# Substitutions in a minibinder against SsgB

The target is the sporulation-specific cell division protein SsgB.

Target sequence: MSQQPWARSDEDPLTLDVTLHNLFAPPENASVPCRFTFDPADPFSVRLDLMTPSAPRISWVIGRDLLTQGTEGLSGEADVKVWPSRRHDDTPFLYLRLERTYASAAFMTELAPIRAWLERTYDLVPRGGESRLVDWDALACCLLPPR

Starting binder sequence: GIGMSITVTTNSKGQRVVTITVTVSRSIYESRSEESRRRIQDAIDAARDLADELKDKDKDGNVVPVVVVVIEDD

The predicted pose of the binder on its target:
């Protein structure tokens, strides 16, 4: 029975559903349902889907380590900035600023669910273990000419 | 409404001045609702926290973060 060398991980993607508070939007549009998705087959990245009922779905791809670093201090650059709140009298928040050529938005969400979810992604695929999810034996088979 | 912009200029000492501008429309600023006040405060807090993070990353003292709140007439 032949292997399928492009076949990927047995594991389902890991998701987190949260509400982002859009700092720029008026109150009727300020609460944005959002889904973070981590796929072990692409362990360097996290996908953020903004789920608005009246607009096309908007998706961002954010480095997993960039987002994780952002839970502890300012991370990212021009298009994506992530930084934690500095207040310690309340529930800590995470800020995300997303920019495109014609638009920018800044969001706020509770830090703890994000941090806990990221820990789950690292339980699934640890730092430095990302290359072990590539099936090197299947890849080697694909590199050998069949005829 | 409410907005945040980030601009970078250079001062006479050669330092990079990073201005984080929170813009608030007059109507929102003069609203008496608790929700509007919270929105304004949340935006200002995000900007202040960003300025503090920029200051912490600045090993050489070459970055001057500044938060400015601007009330915008319609």
């Amino acid at each position: 029975m032949s292997q399928q060398p492009w076949a990927r991980s047995d594991e389902d993607p890991l998701t987190l559903d949260v509400t982002l508070h859009n700092l720029f939007a008026p109150p009727e549009n300020a609460s944005v349902p959002c889904r973070f998705t981590f796929d072990p087959a692409d362990p360097f990245s996290v996908r953020l889907d903004l789920m608005t009922p009246s607009a096309p779905r908007i998706s961002w791809v954010i480095g997993r380590d960039l987002l994780t670093q952002g839970t502890e201090g300012l991370s990212g650059e021009a298009d994506v900035k992530v930084w934690p709140s500095r207040r310690h009298d309340d529930t800590p928040f995470l800020y995300l600023r997303l920019e495109r050529t014609y638009a920018s938005a800044a969001f706020m969400t509770e830090l703890a669910p994000i941090r806990a979810w990221l820990e789950r992604t690292y339980d699934l695929v640890p730092r430095g273990g990302e290359s072990r999810l590539v099936d090197w034996d299947a890849l080697a088979c694909c590199l050998l000419p069949p005829r | 409404g409410i907005g945040m912009s980030i601009t970078v200029t250079t001062n006479s000492k050669g330092q990079r001045v990073v201005t984080i501008t929170v813009t608030v429309s007059r109507s929102i600023y003069e609203s008496r609702s608790e929700e509007s006040r919270r929105r304004i405060q949340d935006a200002i807090d995000a900007a202040r926290d960003l300025a503090d993070e920029l200051k912490d990353k600045d090993k050489d003292g070459n970055v001057v973060p500044v938060v400015v709140v601007v009330i915008e007439d319609d």

All structures and substitution effects described here come from computation, and none has been measured experimentally.

## Glutamate in place of Asp45, glutamine in place of Asp49

The starting design is the first template. In its second helix, Asp45 grazes target Tyr95, while Asp49 lies against target Ser85, Arg86 and Tyr95, hydrogen bonding to Tyr95 and the Arg86 backbone. The variant greatly underperforms in silico and has no reliable binding pose. Longer, uncharged glutamine may disrupt the Asp49 network, though neither substitution is tested alone.

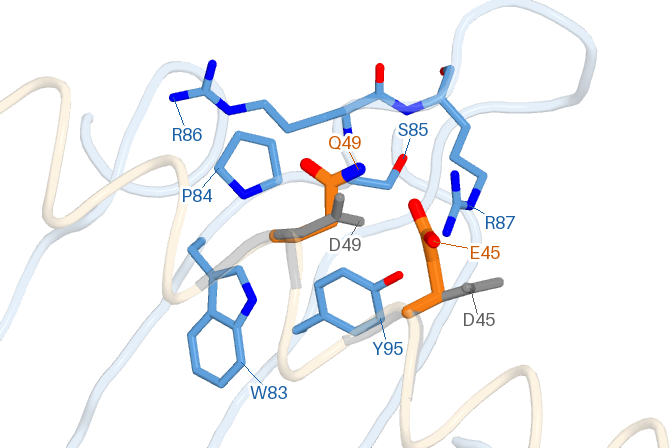
Gln49 and Glu45 (orange) overlaid on the template's pose, with the old side chains in gray and target residues including Arg86 and Tyr95 in blue. These views use one predicted model apiece and draw its polar contacts as dashes; the description keeps to bonds found in a majority of the models.

## Alanine in place of Ser5, glutamine in place of Glu35

Ser5, on the binder's first strand, brushes target Arg97, and Glu35, in the second helix, rests on target Pro27. The pair is predicted to be deleterious. Gln35 still meets Pro27, but Ala5 has no lasting contact, and binder Ile6 and Glu53 lose packing against target Arg97 and Arg86, respectively. The strand may sit less snugly.

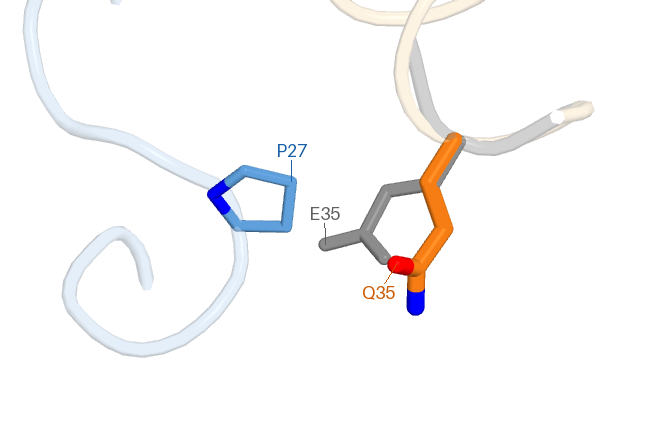
Glutamine in place of Glu35 beside target Pro27, with the template overlaid on the new pose.

## Proline in place of Ala46, glutamine in place of Asp49

Binder Ala46 touches target Tyr95 and hydrogen bonds through its backbone to target Trp83. A turn away, Asp49 bonds to target Tyr95 and Arg86. The predicted effect is strongly deleterious, with no dependable pose. Proline lacks an amide hydrogen and may distort the helix, although Gln49 could also be responsible.

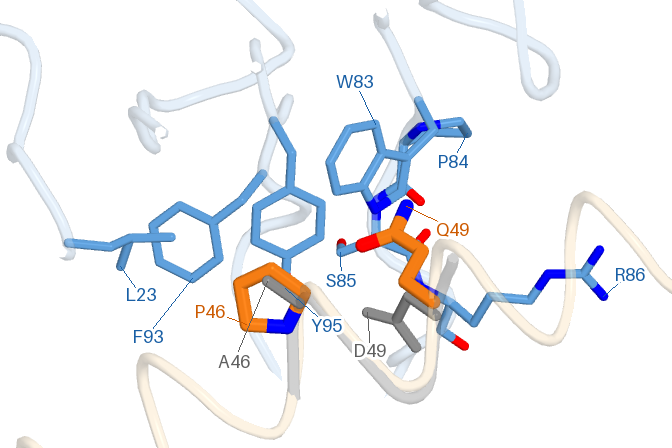
Gln49 and Pro46 overlaid on the template's pose, near target Trp83, Arg86 and Tyr95.

## Serine in place of Gly3, tyrosine in place of Asp42

Gly3, on the binder's first strand, skims target Phe24, and helical Asp42 contacts target Met108. This variant outperforms the template in silico and replaces it. Ser3 remains marginal, while Tyr42 meets target Leu23 and binder Ile2 gains contact with Phe24. An aromatic ring plausibly suits this nonpolar patch better than a carboxylate, but serine may contribute too.

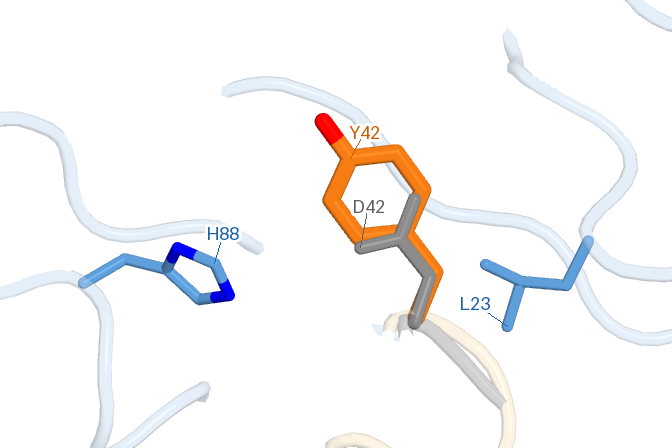
Tyrosine in place of Asp42 near target Leu23 and His88, with the earlier binder overlaid.

## Isoleucine in place of Met4, glutamine in place of Asp52

Binder Met4 leans on target Phe24, and its backbone bonds to target Arg97. Helical Asp52 touches target Arg86 and forms a salt bridge with Arg87. The variant underperforms by a wide margin in silico and cannot be placed reliably. Branching at position 4, the lost charge at 52, or both could account for this.

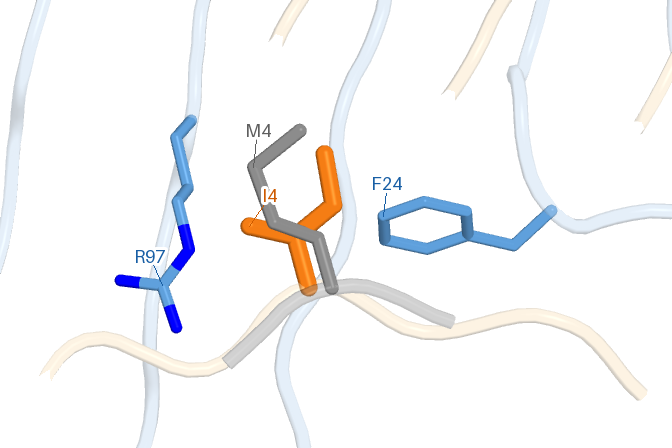
Isoleucine in place of Met4, with target Phe24 and Arg97.

## Phenylalanine in place of Asp45, tyrosine in place of Glu53

In this template, Asp45 contacts target Arg87. Binder Glu53 nestles among target Gly73, Leu74, Trp83, Pro84 and Arg86, bonding to the Leu74 backbone and pairing with Arg86's charge. These substitutions are predicted to be highly deleterious. Phe45 only grazes target Tyr95. Tyr53 keeps its neighbors and bonds to the Pro84 backbone instead, but the salt bridge disappears, as does binder Asp49's bond to Tyr95. Aromatic bulk seems a poor exchange for acids beside these arginines.

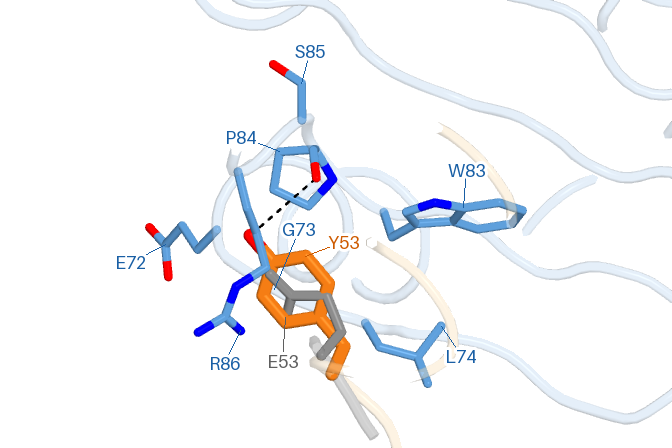
Tyrosine in place of Glu53 among target Leu74, Trp83, Pro84 and Arg86.

## Tyrosine in place of both Ser36 and Arg39

Early in the binder's second helix, Ser36 has no consistent partner and Arg39 touches target Pro27. The change is predicted to be beneficial, and both tyrosines enter the template. Tyr36 lies on Pro27 and hydrogen bonds to target Glu28. Tyr39 covers target Phe24 through Pro27, bonding to the Phe24 and Ala25 backbones. These gains apparently outweigh binder Ile6 losing touch with target Lys81.

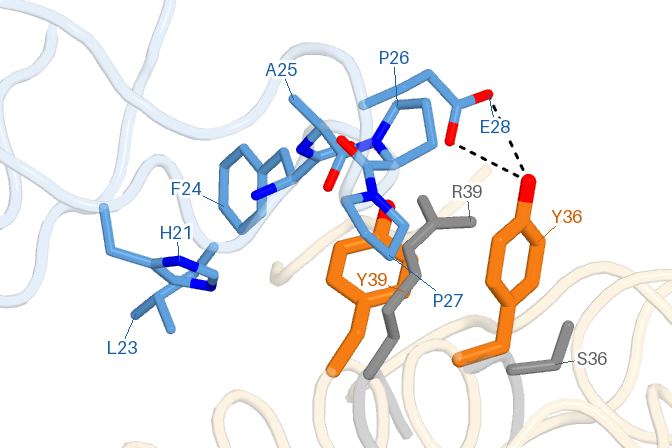
Tyrosines in place of Ser36 and Arg39 along the target loop from Leu23 to Glu28.

## Isoleucine in place of Met4, asparagine in place of Tyr36

Binder Met4 engages target Phe24 and Arg97, and Tyr36 engages target Pro27 and Glu28. In silico, the variant falls far short of the template. Ile4 preserves methionine's contacts, whereas Asn36 hardly reaches Pro27 and neighboring contacts rearrange. Losing the ring is a plausible cause, but both Ile4 variants fare poorly, so isoleucine remains suspect.

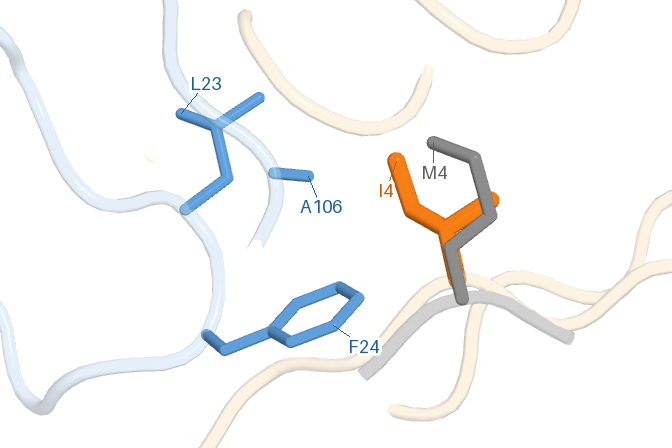
Isoleucine in place of Met4 near target Leu23, Phe24 and Ala106, with the template overlaid.

## Serine in place of Tyr42, leucine in place of Ala46

Binder Tyr42 now sits against target His21 and Met108, and Ala46 against target Trp83 and Tyr95. A large deleterious effect is predicted, and no trustworthy pose emerges. Serine probably gives up useful nonpolar surface, while leucine may be too bulky where the helix backbone approaches the target.

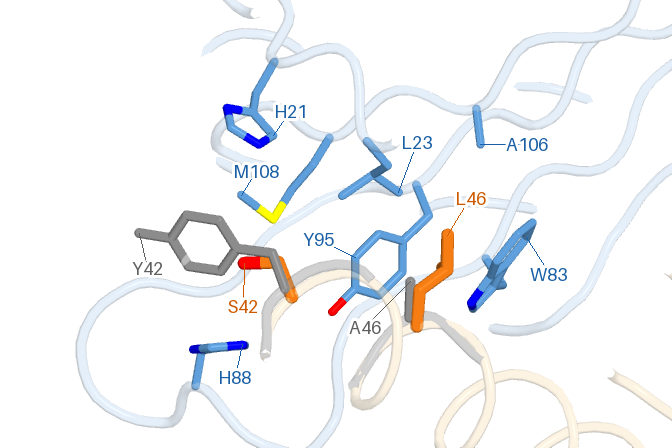
Leu46 and Ser42 overlaid on the template's pose, near target Trp83, Tyr95 and Met108.

## Leucine in place of Ala43, alanine in place of Leu50

Along the same binder helix, Ala43 just reaches target Leu23, and Leu50 fits against target Leu74 and Trp83. The variant heavily underperforms in silico, leaving its placement uncertain. Trimming Leu50 likely removes a hydrophobic anchor, and enlarging Ala43 may add crowding.

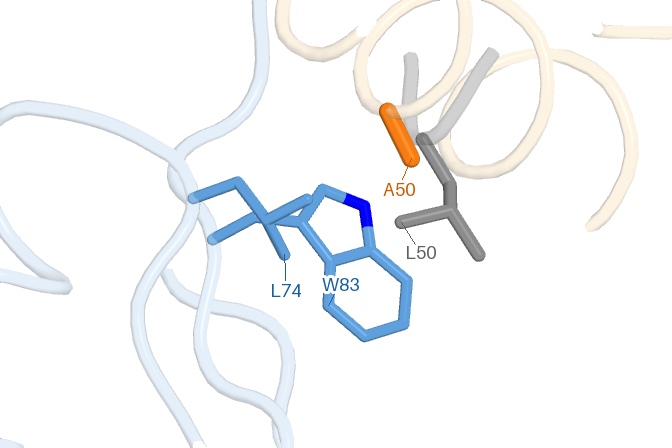
Alanine in place of Leu50, overlaid on the template's pose beside target Leu74 and Trp83.

## Aspartate in place of Tyr39, lysine in place of Leu50

Binder Tyr39 spans the target loop from Phe24 to Pro27, while Leu50 covers target Leu74 and Trp83. Together the substitutions are predicted to be severely deleterious. No convincing complex forms in the model, perhaps because both put charges against largely nonpolar surfaces.

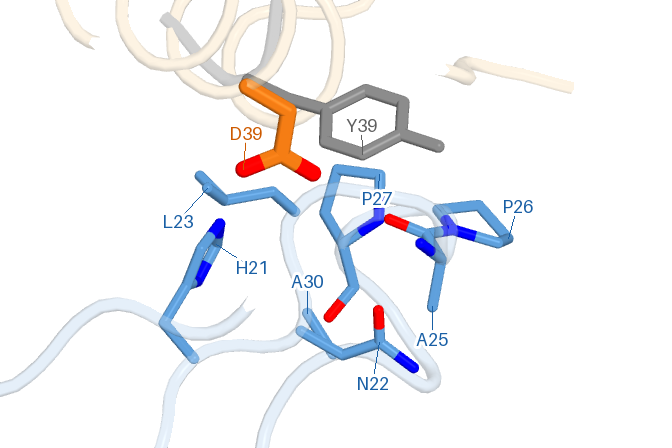
Aspartate in place of Tyr39, overlaid on the template's pose near target Leu23, Ala25 and Pro27.

## Arginine in place of Tyr39, phenylalanine in place of Tyr42

Binder Tyr39 bonds to the target backbone at Phe24 and Ala25, and Tyr42 contacts target His21 and Met108. This variant underperforms in silico. Arg39 bonds to the backbone of target Asn22 and touches Pro27 and Ala30. Phe42 keeps Met108 but trades His21 for target His88. Arginine may cover the loop less well than a ring, though the hydroxyl lost at 42 could also matter.

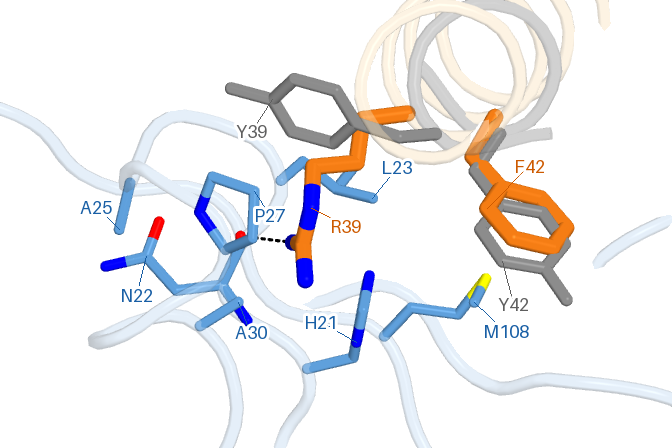
Arginine in place of Tyr39 and phenylalanine in place of Tyr42, near target Asn22, Pro27 and Met108.

## Leucine in place of Tyr42, threonine in place of Leu54

Binder Tyr42 rests on target His21 and Met108, and Leu54, late in the helix, on target Leu74. The pair is predicted to be neutral and is not carried forward. Leu42 keeps both partners, Thr54 scarcely meets Leu74, and binder Ile6 regains target Lys81. Position 42 thus seems to tolerate nonaromatic hydrophobic bulk.

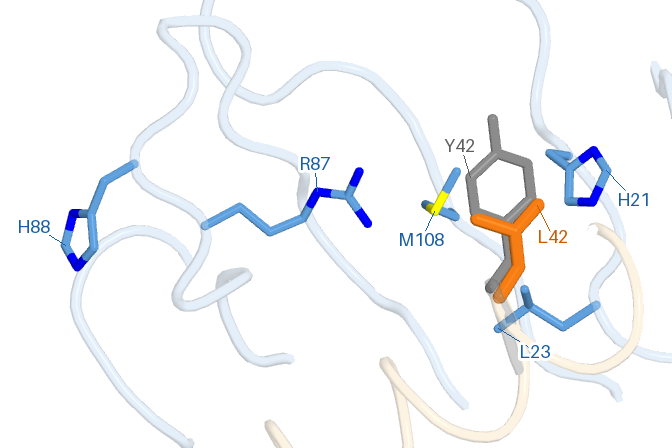
Leucine in place of Tyr42, with target His21, Leu23 and Met108.

## Histidine in place of Ala46, glutamine in place of Glu53

Binder Ala46 lies close to target Trp83 and Tyr95, while Glu53 links to the target's Leu74 backbone and Arg86 side chain. The computed result is strongly deleterious, without a credible pose. Histidine may not fit the space, and glutamine cannot maintain the salt bridge.

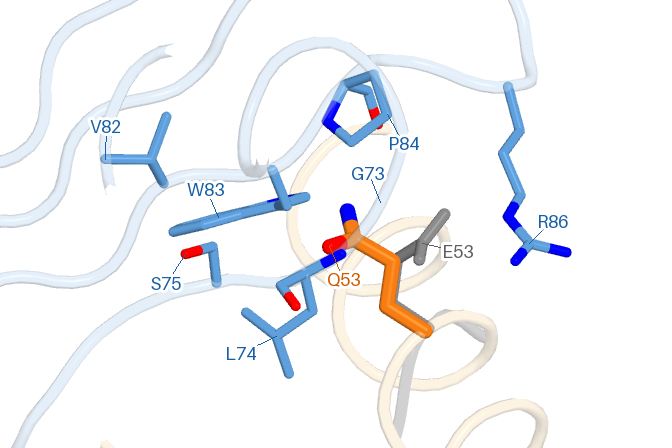
Glutamine in place of Glu53, overlaid on the template's pose near target Leu74, Trp83 and Arg86.

## Alanine in place of Glu35, glutamate in place of Val68

Binder Glu35 touches target Pro27, while Val68, on the third strand, makes no persistent target contact. The variant outperforms in silico and becomes the template. Ala35 retains Pro27, and Glu68 stays out of the interface. Binder Tyr36 takes over target Pro26 from Tyr39, which gains target Leu23 and a hydrogen bond to His21 as binder Tyr42 leaves that histidine. This resettling may help, but the contacts do not reveal which substitution matters.

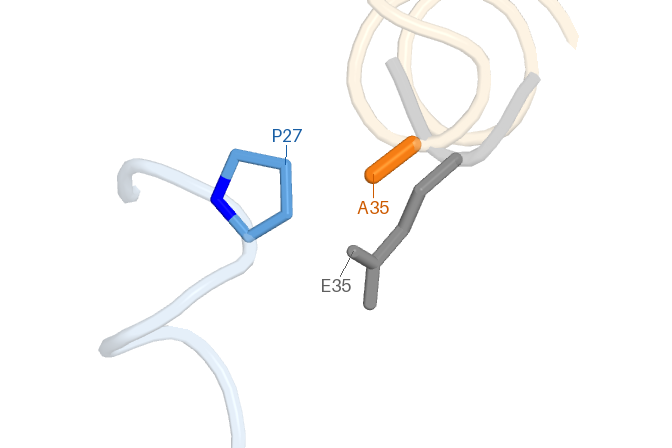
Alanine in place of Glu35 beside target Pro27.

## Phenylalanine in place of Tyr36, aspartate in place of Glu53

Binder Tyr36 lies across target Pro26 and Pro27, and Glu53 engages target Gly73, Leu74, Trp83 and Arg86. The substitutions are predicted to be very deleterious. Phe36 keeps both prolines. Asp53 keeps the Leu74 backbone bond and Arg86 salt bridge but no longer reaches Gly73 or Trp83. Glutamate's length may therefore matter, although the missing hydroxyl at 36 cannot be excluded.

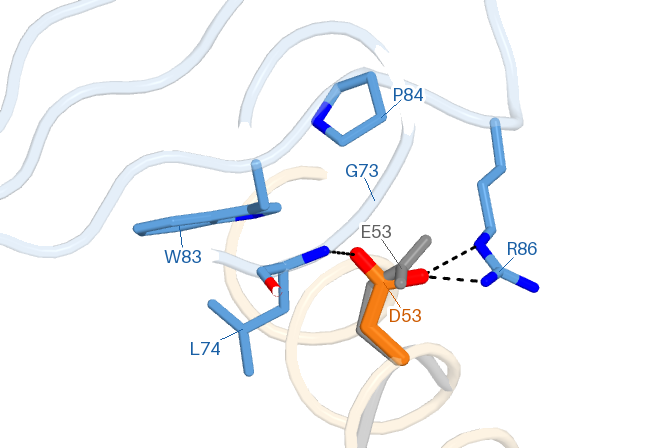
Aspartate in place of Glu53 near target Leu74, Trp83 and Arg86, with the template overlaid.

## Leucine in place of Ala35, tyrosine in place of Ala43

Binder Ala35 contacts target Pro27, and Ala43 lightly brushes target Leu23. In silico, the variant substantially underperforms the template. Leu35 retains Pro27, while Tyr43 presses against target Leu23 and Phe24 and bonds to their backbones. However, binder Met4, Ile6 and Arg48 lose packing with target Phe24, Arg97 and Arg87, respectively, suggesting that the added bulk displaces existing contacts.

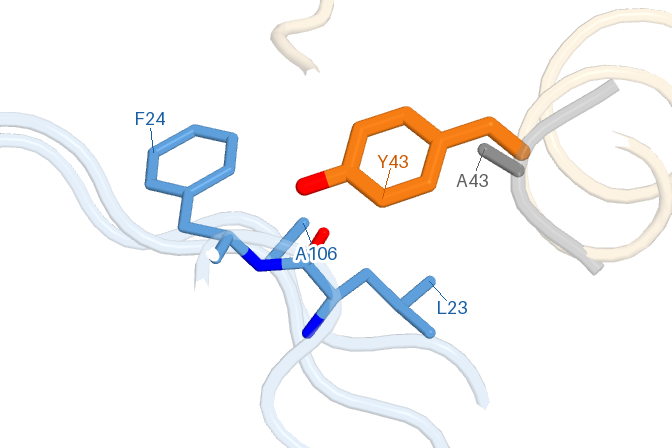
Tyrosine in place of Ala43, with target Leu23, Phe24 and Ala106.

## The design with Ser3, Ala35, Tyr36, Tyr39, Tyr42 and Glu68

The last template, carrying these six substitutions, is the best design overall and far outperforms the start in silico.

Final sequence: GISMSITVTTNSKGQRVVTITVTVSRSIYESRSEAYRRYIQYAIDAARDLADELKDKDKDGNVVPVVEVVIEDD

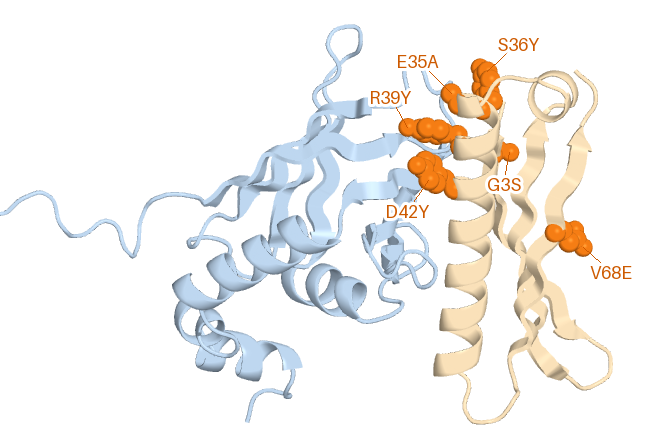
The final complex, with the target pale blue, the binder pale orange and the substituted side chains as orange spheres.

The predictions favor a binder helix with an aromatic end and an acidic end. Tyrosines at 36 and 39 suit the target surface from His21 to Pro27, and tyrosine or leucine at 42 covers target Met108. Further along, binder Asp49, Asp52, Glu53 and Asp56 complement target Arg86 and Arg87, while Leu50 supplies hydrophobic packing against target Leu74 and Trp83. Beside the helix, binder Met4 and Ile6 hold the first strand against target Phe24, Lys81 and Arg97.

The predictions disfavor enlarging Ala43 or Ala46, putting proline at 46 or isoleucine at 4, replacing Tyr36 or Tyr39, shrinking or charging Leu50, neutralizing the acids at 49, 52 or 53, and shortening Glu53. Because every variant changes two residues, each preference for a single position remains an inference.